The surface this binder covered was a long stretch of helices on FliE, a flagellar hook-basal body protein from Buchnera aphidicola subsp. Schizaphis graminum. Greasy side chains ran along it, flanked by polar and charged ones.

The target sequence was: MFIDNIYDQNIYTNIDFLDTNKQKNKKSNNFINHFQKALGEISNIQNNSKKNIEKFQSNHSDISLNDIMINLQKSSISIELAIQVRNRIISAYKEIMNQQI

We began with this two-helix, 67-residue minibinder: MSKSEILAKEHKKHVEAAEKLVKEVEEKKKGGDDSPEVRKLHKKALKALLEVADSKSEVAKELLEEL

The predicted pose of the binder on its target:
């Protein structure tokens, strides 16, 4: 089982940052912006992979299904990790908005 | 459960289905089987891979909307 996506390693590091620093600061905003960009890139990468699959169906009948599967998993971030990051962002936001009653 | 979490579980089901079909096609091709039935299975596997791509894109788009 590989993790060959540098963004996954960056995300793990930045999750620890969010847990220990629930402040409105520039580092948190930069992390959230990078996370949103990585999510946007997933759609572009998957759409390009779809186009390549459809092209190979019409022109080539014997492509490596394993290579297609690997390419489809070459996203900026794994879905399971993205869910965890989203949950921590929302939890941090809720904590800030409560401001301690 | 959030909508993105529901979609992610559906995406995982699509991945598992595609992995099973890809494995089945590769095993039959290793045996030298190039019958019309194997070619139909190959096409079914490609369609399953398209569902993997579509479902992953759906999760990513939903996560962006939730942020």
């Amino acid at each position: 089982m590989f993790i060959d996506n540098i963004y996954d390693q960056n995300i793990y590091t930045n999750i620890d940052f969010l847990d220990t620093n629930k402040q409105k600061n520039k580092k948190s905003n930069n992390f959230i912006n990078h996370f949103q960009k990585a999510l946007g890139e997933i759609s572009n990468i998957q759409n390009n992979s779809k186009k390549n699959i459809e092209k190979f169906q019409s022109n080539h009948s014997d492509i490596s299904l394993n290579d297609i599967m690997i390419n489809l998993q070459k996203s900026s971030i794994s879905i399971e990790l993205a869910i965890q990051v989203r949950n921590r962002i929302i939890s941090a936001y809720k904590e800030i908005m409560n401001q301690q009653i | 459960m959030s909508k993105s979490e529901i979609l992610a579980k559906e995406h995982k089901k699509h991945v598992e289905a595609a992995e099973k079909l890809v494995k089945e096609v590769e095993e039959k091709k290793k045996g030298g089987d190039d019958s019309p039935e194997v070619r139909k299975l190959h096409k079914k596997a490609l369609k399953a891979l398209l569902e993997v791509a579509d479902s992953k894109s759906e999760v990513a788009k939903e996560l962006l909307e939730e942020l």

Every structure and effect here was computed, not measured. Each mutant was compared with the template, the best design so far, and mutations were always in the binder.

## Mutant 1

E5N/L63V changed E5, which touched target I83 and N87, and L63, which lay against target L39, A82, I83 and R86. Carrying both, the binder was predicted to be weaker. N5 lost the hydrogen bond to N87, and V63 no longer reached A82 or I83. Either shortening could have been responsible.

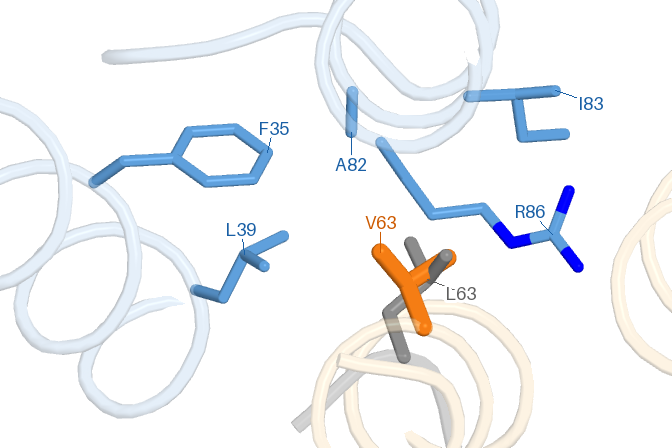
L63V, old side chain gray and new orange, with target F35, L39, A82, I83 and R86 in blue. Each close-up shows one of several predicted models, with close polar atoms joined by dashes; the description keeps to bonds found in a majority of the models.

## Mutant 2

V22L/A53V/D54T/S57L changed V22, on target L65; A53 and D54, on target K50; and the scarcely engaged S57. This variant was modelled to bind far worse. No reliable pose emerged to explain why, although threonine could not have kept D54's salt bridge.

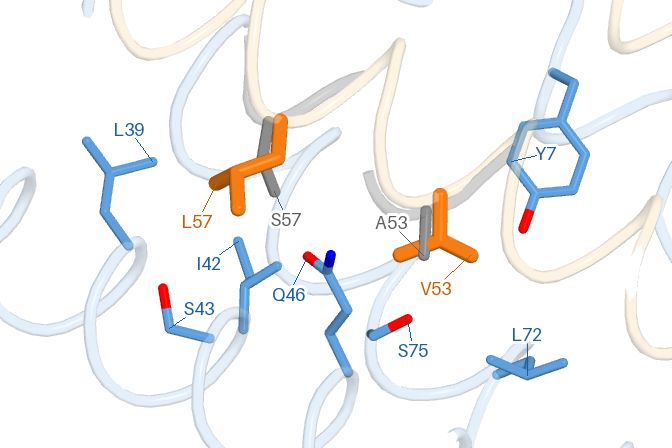
S57L and A53V near target I42, S43 and Q46, with the old binder laid onto the new pose.

## Mutant 3

In K12V/A53W/K56R/S57Q, the main contacts at stake were A53's with target K50 and K56's with target I42, Q46, S75 and I79. With these introduced, predicted binding weakened sharply. W53 and R56 found partners, but the binder's first helix lost contacts with target M69, I79 and I83. Perhaps the added bulk displaced it.

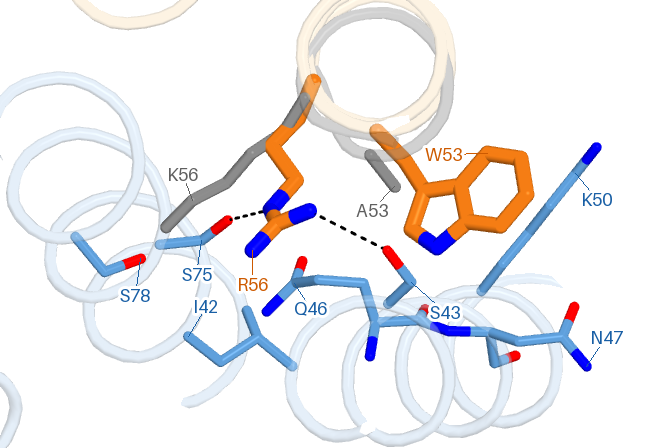
K56R and A53W with target S43, Q46, N47, K50 and S75.

## Mutant 4

L46V/K56N/S57L/V59I revisited K56 and S57, along with L46, on target Q57 and L65, and V59, on target I79. With these in place, expected binding stayed about the same. N56 hydrogen-bonded to target Q46 and the L72 backbone, suggesting that lysine was replaceable.

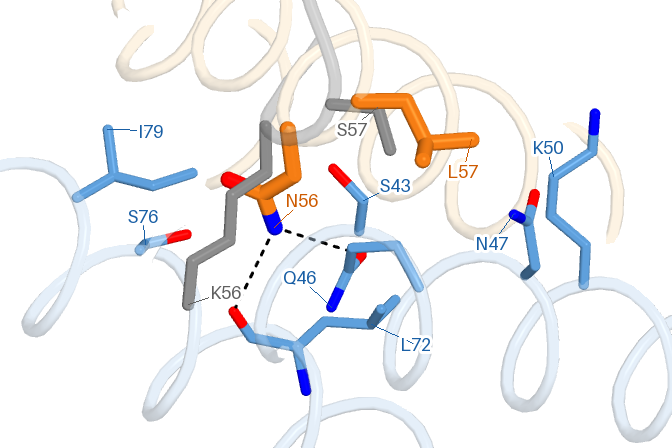
K56N and S57L with target S43, Q46, N47, L72 and I79.

## Mutant 5

M1P/K56G/A60I/L64R altered the free first residue, K56 again, A60 on target I42, and L64 on target Q36 and L39. Carrying these, the binder was predicted to be far stronger, and it became the template.

I60 spanned target L39, I42 and I79, R64 gained a backbone hydrogen bond with target Q36, and G56 made little contact. Removing lysine may have let the helix settle while isoleucine filled a hydrophobic patch, but no mutation was tested alone.

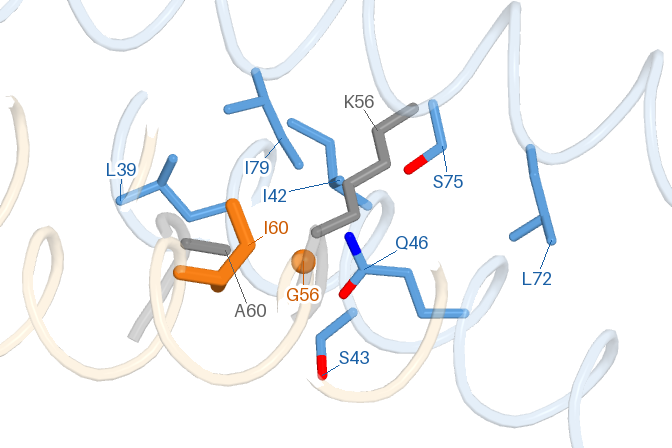
K56G and A60I with target L39, I42, Q46 and I79.

## Mutant 6

P1M/E19A/V22L/A53G restored methionine and changed E19, on target M69 and Q73; V22, on target L65 and M69; and A53, on target K50. The variant was modelled to bind about as well. A19 lost the Q73 hydrogen bond and G53 left K50, while L22 added target N66, possibly compensating.

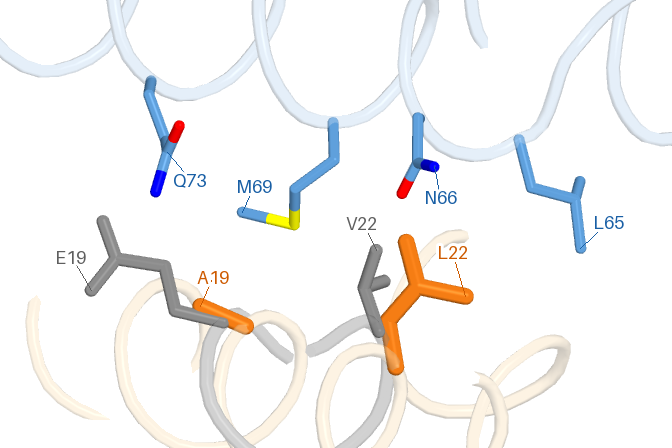
V22L and E19A with target L65, N66, M69 and Q73.

## Mutant 7

A45F/L46M/L49H/A53T reworked residues facing target K50 and the hydrophobic stretch around I53, L65 and L72. With these introduced, computed binding hardly moved. H49 left target L65, I68 and M69 but hydrogen-bonded to target S49. F45 covered L65 and I68, perhaps filling in for the leucine.

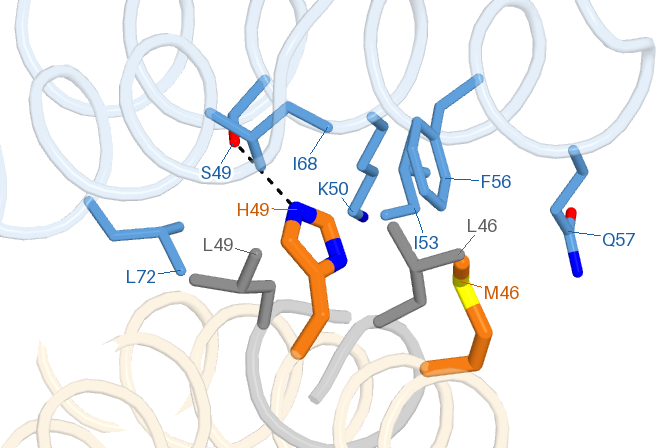
L49H and L46M with target S49, I53, F56, Q57 and L72.

## Mutant 8

H42M/L46V/L63E/R64L changed two residues on target F56 and L65, plus L63 in its largely greasy site and R64 on target Q36 and L39. With these in place, the binder was expected to bind worse. E63 formed a salt bridge with target R86 but lost A82 and I83, and L64 lost the Q36 hydrogen bond. The charge pair probably could not repay those losses.

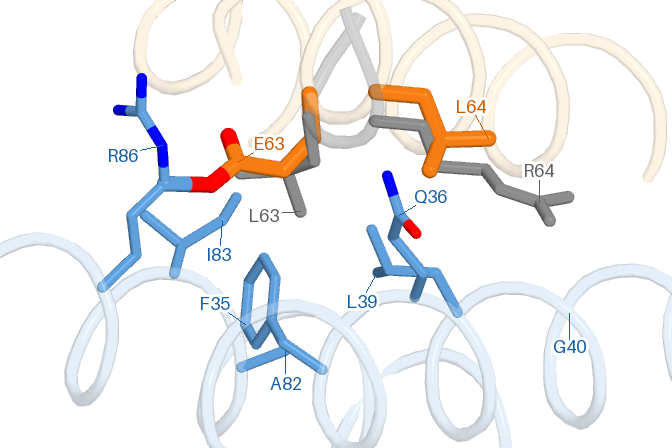
L63E and R64L with target Q36, L39, A82, I83 and R86.

## Mutant 9

V22R/A45W/A53H/R64T replaced V22 and A45, near target L65, A53 on target K50, and R64 on target Q36. Carrying them, the binder was predicted to be weaker. W45 and H53 gained contacts, but R22 and T64 made almost none. Lost grip at both ends, or crowding at 53, could have explained it.

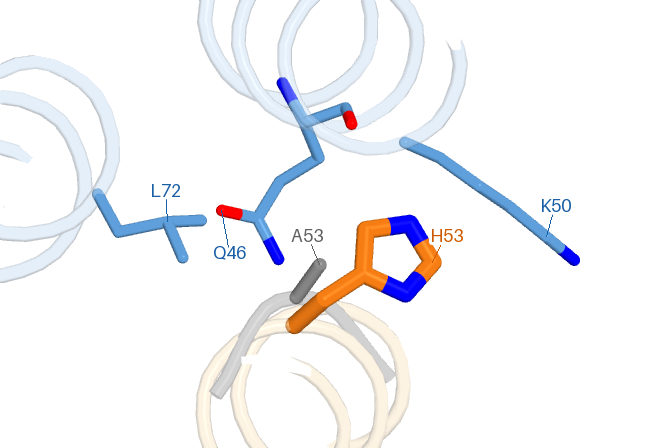
A53H with target Q46, K50 and L72.

## Mutant 10

E19A/V38A/L50K/I60T changed E19 again, the noncontacting V38, L50 on target K50 and I53, and I60 on target L39, I42 and I79. This variant was modelled to bind about as well. T60 kept L39 and hydrogen-bonded to target Q46, apparently trading hydrophobic contact for a polar one.

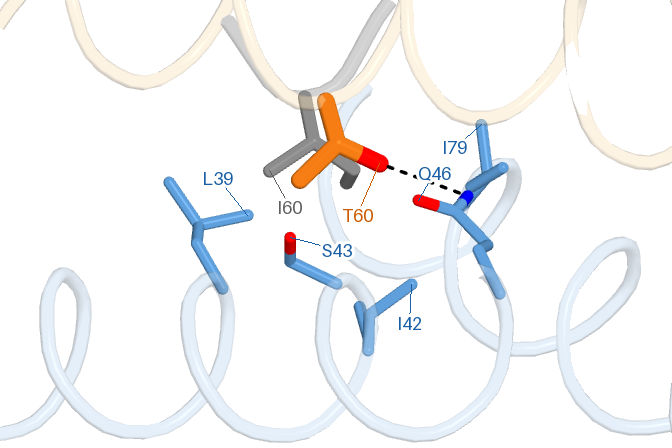
I60T with target L39, I42, S43, Q46 and I79.

## Mutant 11

S2Y/G56T/I60M/R64F enlarged the lightly engaged S2 and G56, and replaced I60 and R64, both on target L39. With these introduced, predicted binding fell steeply. T56 met target Q46, S75 and I79, M60 reached target S78, and F64 lost the Q36 hydrogen bond. Binder A8 and A18 lost contacts, suggesting that the new side chains propped the binder away.

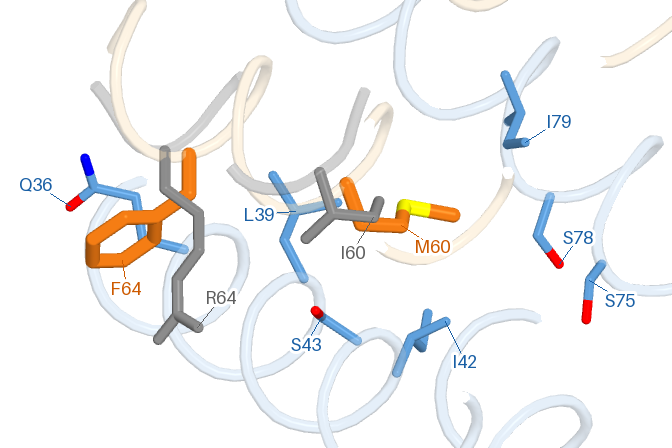
I60M and R64F with target Q36, L39, I42, S78 and I79.

## Mutant 12

E19A/V22L retested two neighbours of target M69 by themselves. With this pair in place, expected binding was essentially unchanged. L22 again reached target N66 and A19 gave up Q73, so that hydrogen bond seemed dispensable.

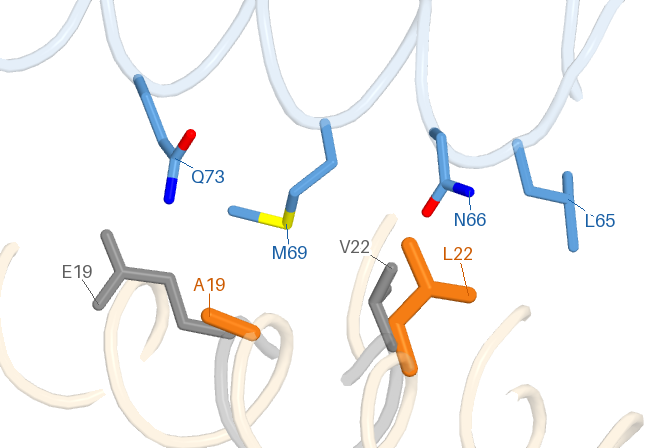
V22L and E19A with target L65, N66, M69 and Q73.

## Mutant 13

L50R/L63I replaced one leucine on target K50 and I53, and another on target L39, A82, I83 and R86. Carrying both, the binder was predicted to be slightly stronger, and it became the template.

R50 formed a salt bridge with target E54, while I63 kept leucine's partners and added F35. Unlike valine or glutamate, isoleucine preserved contact with A82 and I83, though either mutation could have supplied the gain.

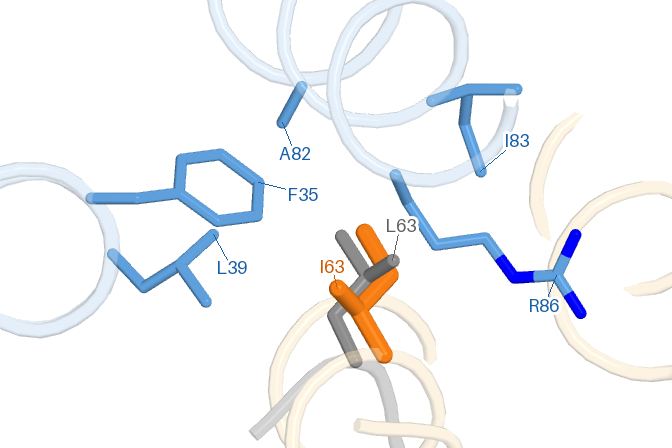
L63I with target F35, L39, A82, I83 and R86.

## Mutant 14

E19A/I60T changed E19, bonded to target Q73, and I60, now on target L39 and I42. The variant was modelled to bind about as well. T60 again exchanged I42 for a hydrogen bond to Q46, consistent with a site bordering both greasy and polar surface.

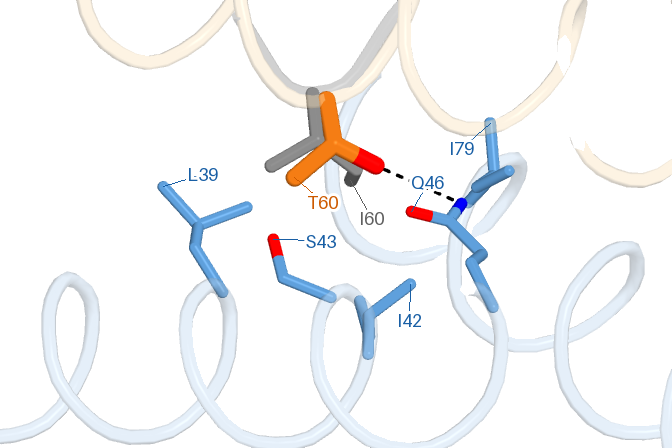
I60T with target L39, I42 and Q46.

## Mutant 15

A8F/E19A/S57N/V59T changed E19 along with A8, on target I83; S57, bonded to target Q46 and K50; and V59, on target I79. With these introduced, computed binding stayed level. F8 spread over target I79, E80 and I83, and N57 bonded to target S43, Q46 and N47. Losing the salt bridge from binder K12 to E80 may have offset this.

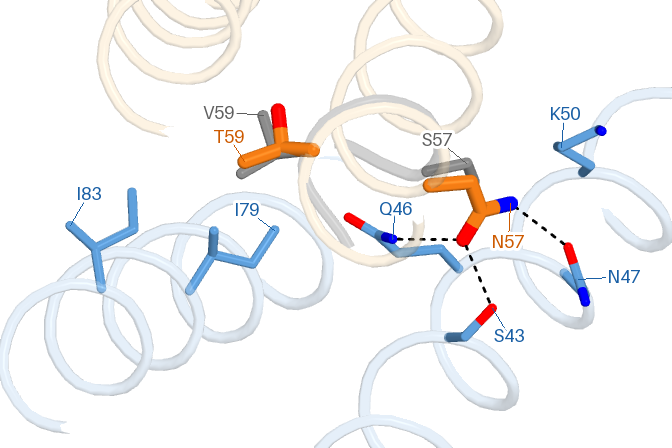
S57N and V59T with target S43, Q46, N47 and I79.

## Mutant 16

A8F/V59T changed only the residues on target I83 and I79. With these in place, expected binding was again similar. F8 made the same broad contact and T59 kept I79, but binder H11 shifted from I79 to S76 and K12 lost its bridge. Contacts seemed to have been redistributed without net benefit.

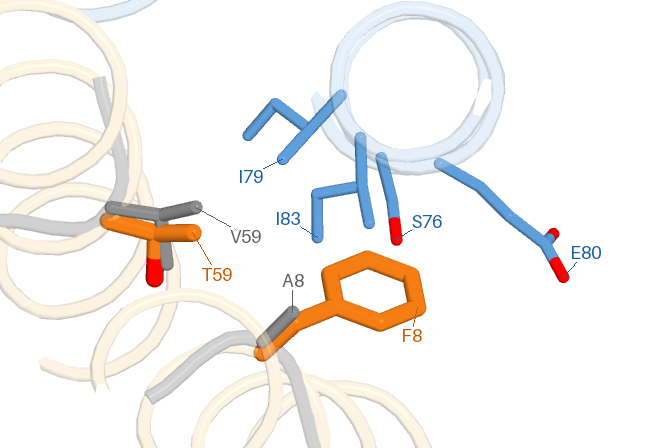
A8F and V59T with target S76, I79, E80 and I83.

## Mutant 17

S4W/H42Y/I60F/R64Q changed S4, grazing target I83 and R86; H42, on target F56 and L65; and I60 and R64, on target L39. Carrying these, the binder was predicted to be far weaker. Without a trustworthy pose, overcrowding by the aromatic rings remained only a guess.

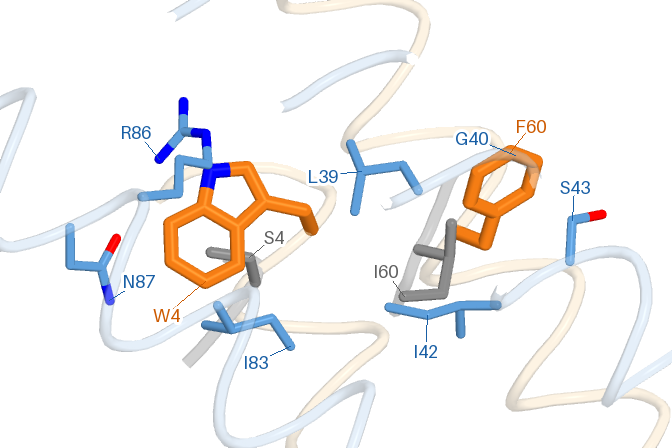
I60F and S4W with target L39, I42, I83 and R86.

## Mutant 18

A8F/K28Y/H42E/S57N changed A8 on target I83, the noncontacting K28, H42 on target F56 and L65, and S57 on target Q46 and K50. This variant was modelled to bind better, and it became the template.

F8 and N57 repeated their earlier contacts, E42 kept only F56, and Y28 found no steady partner. Because F8 and N57 had already appeared together without a gain, the contacts did not explain the improvement.

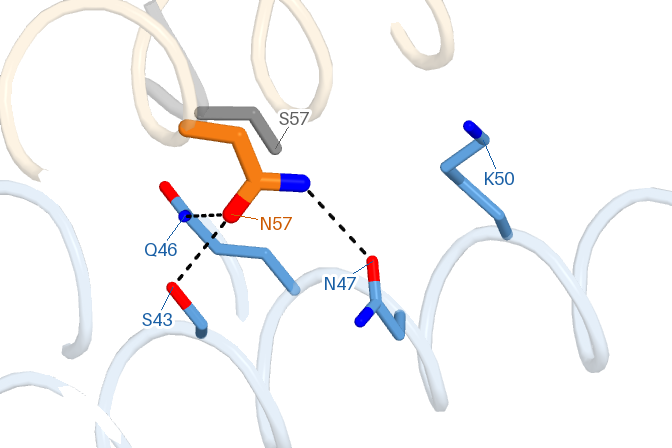
S57N with target S43, Q46, N47 and K50.

## What the predictions favored

Mutant 18 was the best overall, predicted to bind far better than the start. It carried M1P/A8F/K28Y/H42E/L50R/K56G/S57N/A60I/L63I/L64R.

Its sequence was: PSKSEILFKEHKKHVEAAEKLVKEVEEYKKGGDDSPEVRKLEKKALKALREVADSGNEVIKEIREEL

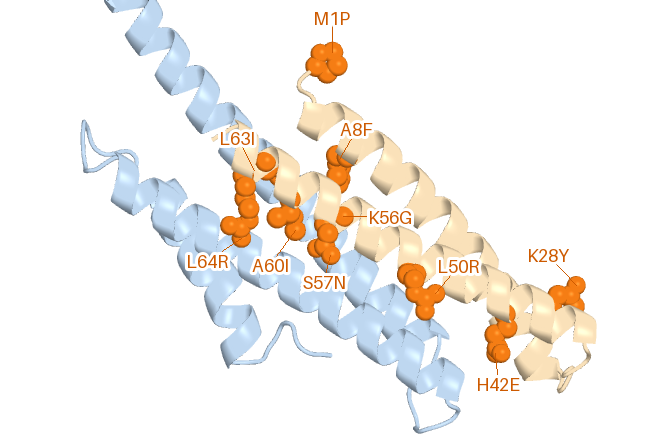
The final complex, with the target pale blue, the binder pale orange and side chains that differ from the start as orange spheres.

The predictions favored a long hydrophobic seam. Binder V22, L46 and L49 covered the target patch around I53, L65 and M69, while F8, V59, I60 and I63 covered the one around L39, I79 and I83. Position 63 did best with leucine or isoleucine, and 60 with a modest, branched isoleucine or threonine. Along the polar edge, the best design placed asparagine at 57 and arginine at 50 and 64, whereas glutamate at 19 was optional.

Opposite target Q46, the predictions favored compact residues: glycine at 56, and alanine, glycine or threonine at 53. They argued against large rings at 53, arginine or threonine at 56, methionine or phenylalanine at 60, valine or glutamate at 63, and replacing R64, although each of those changes came bundled with others.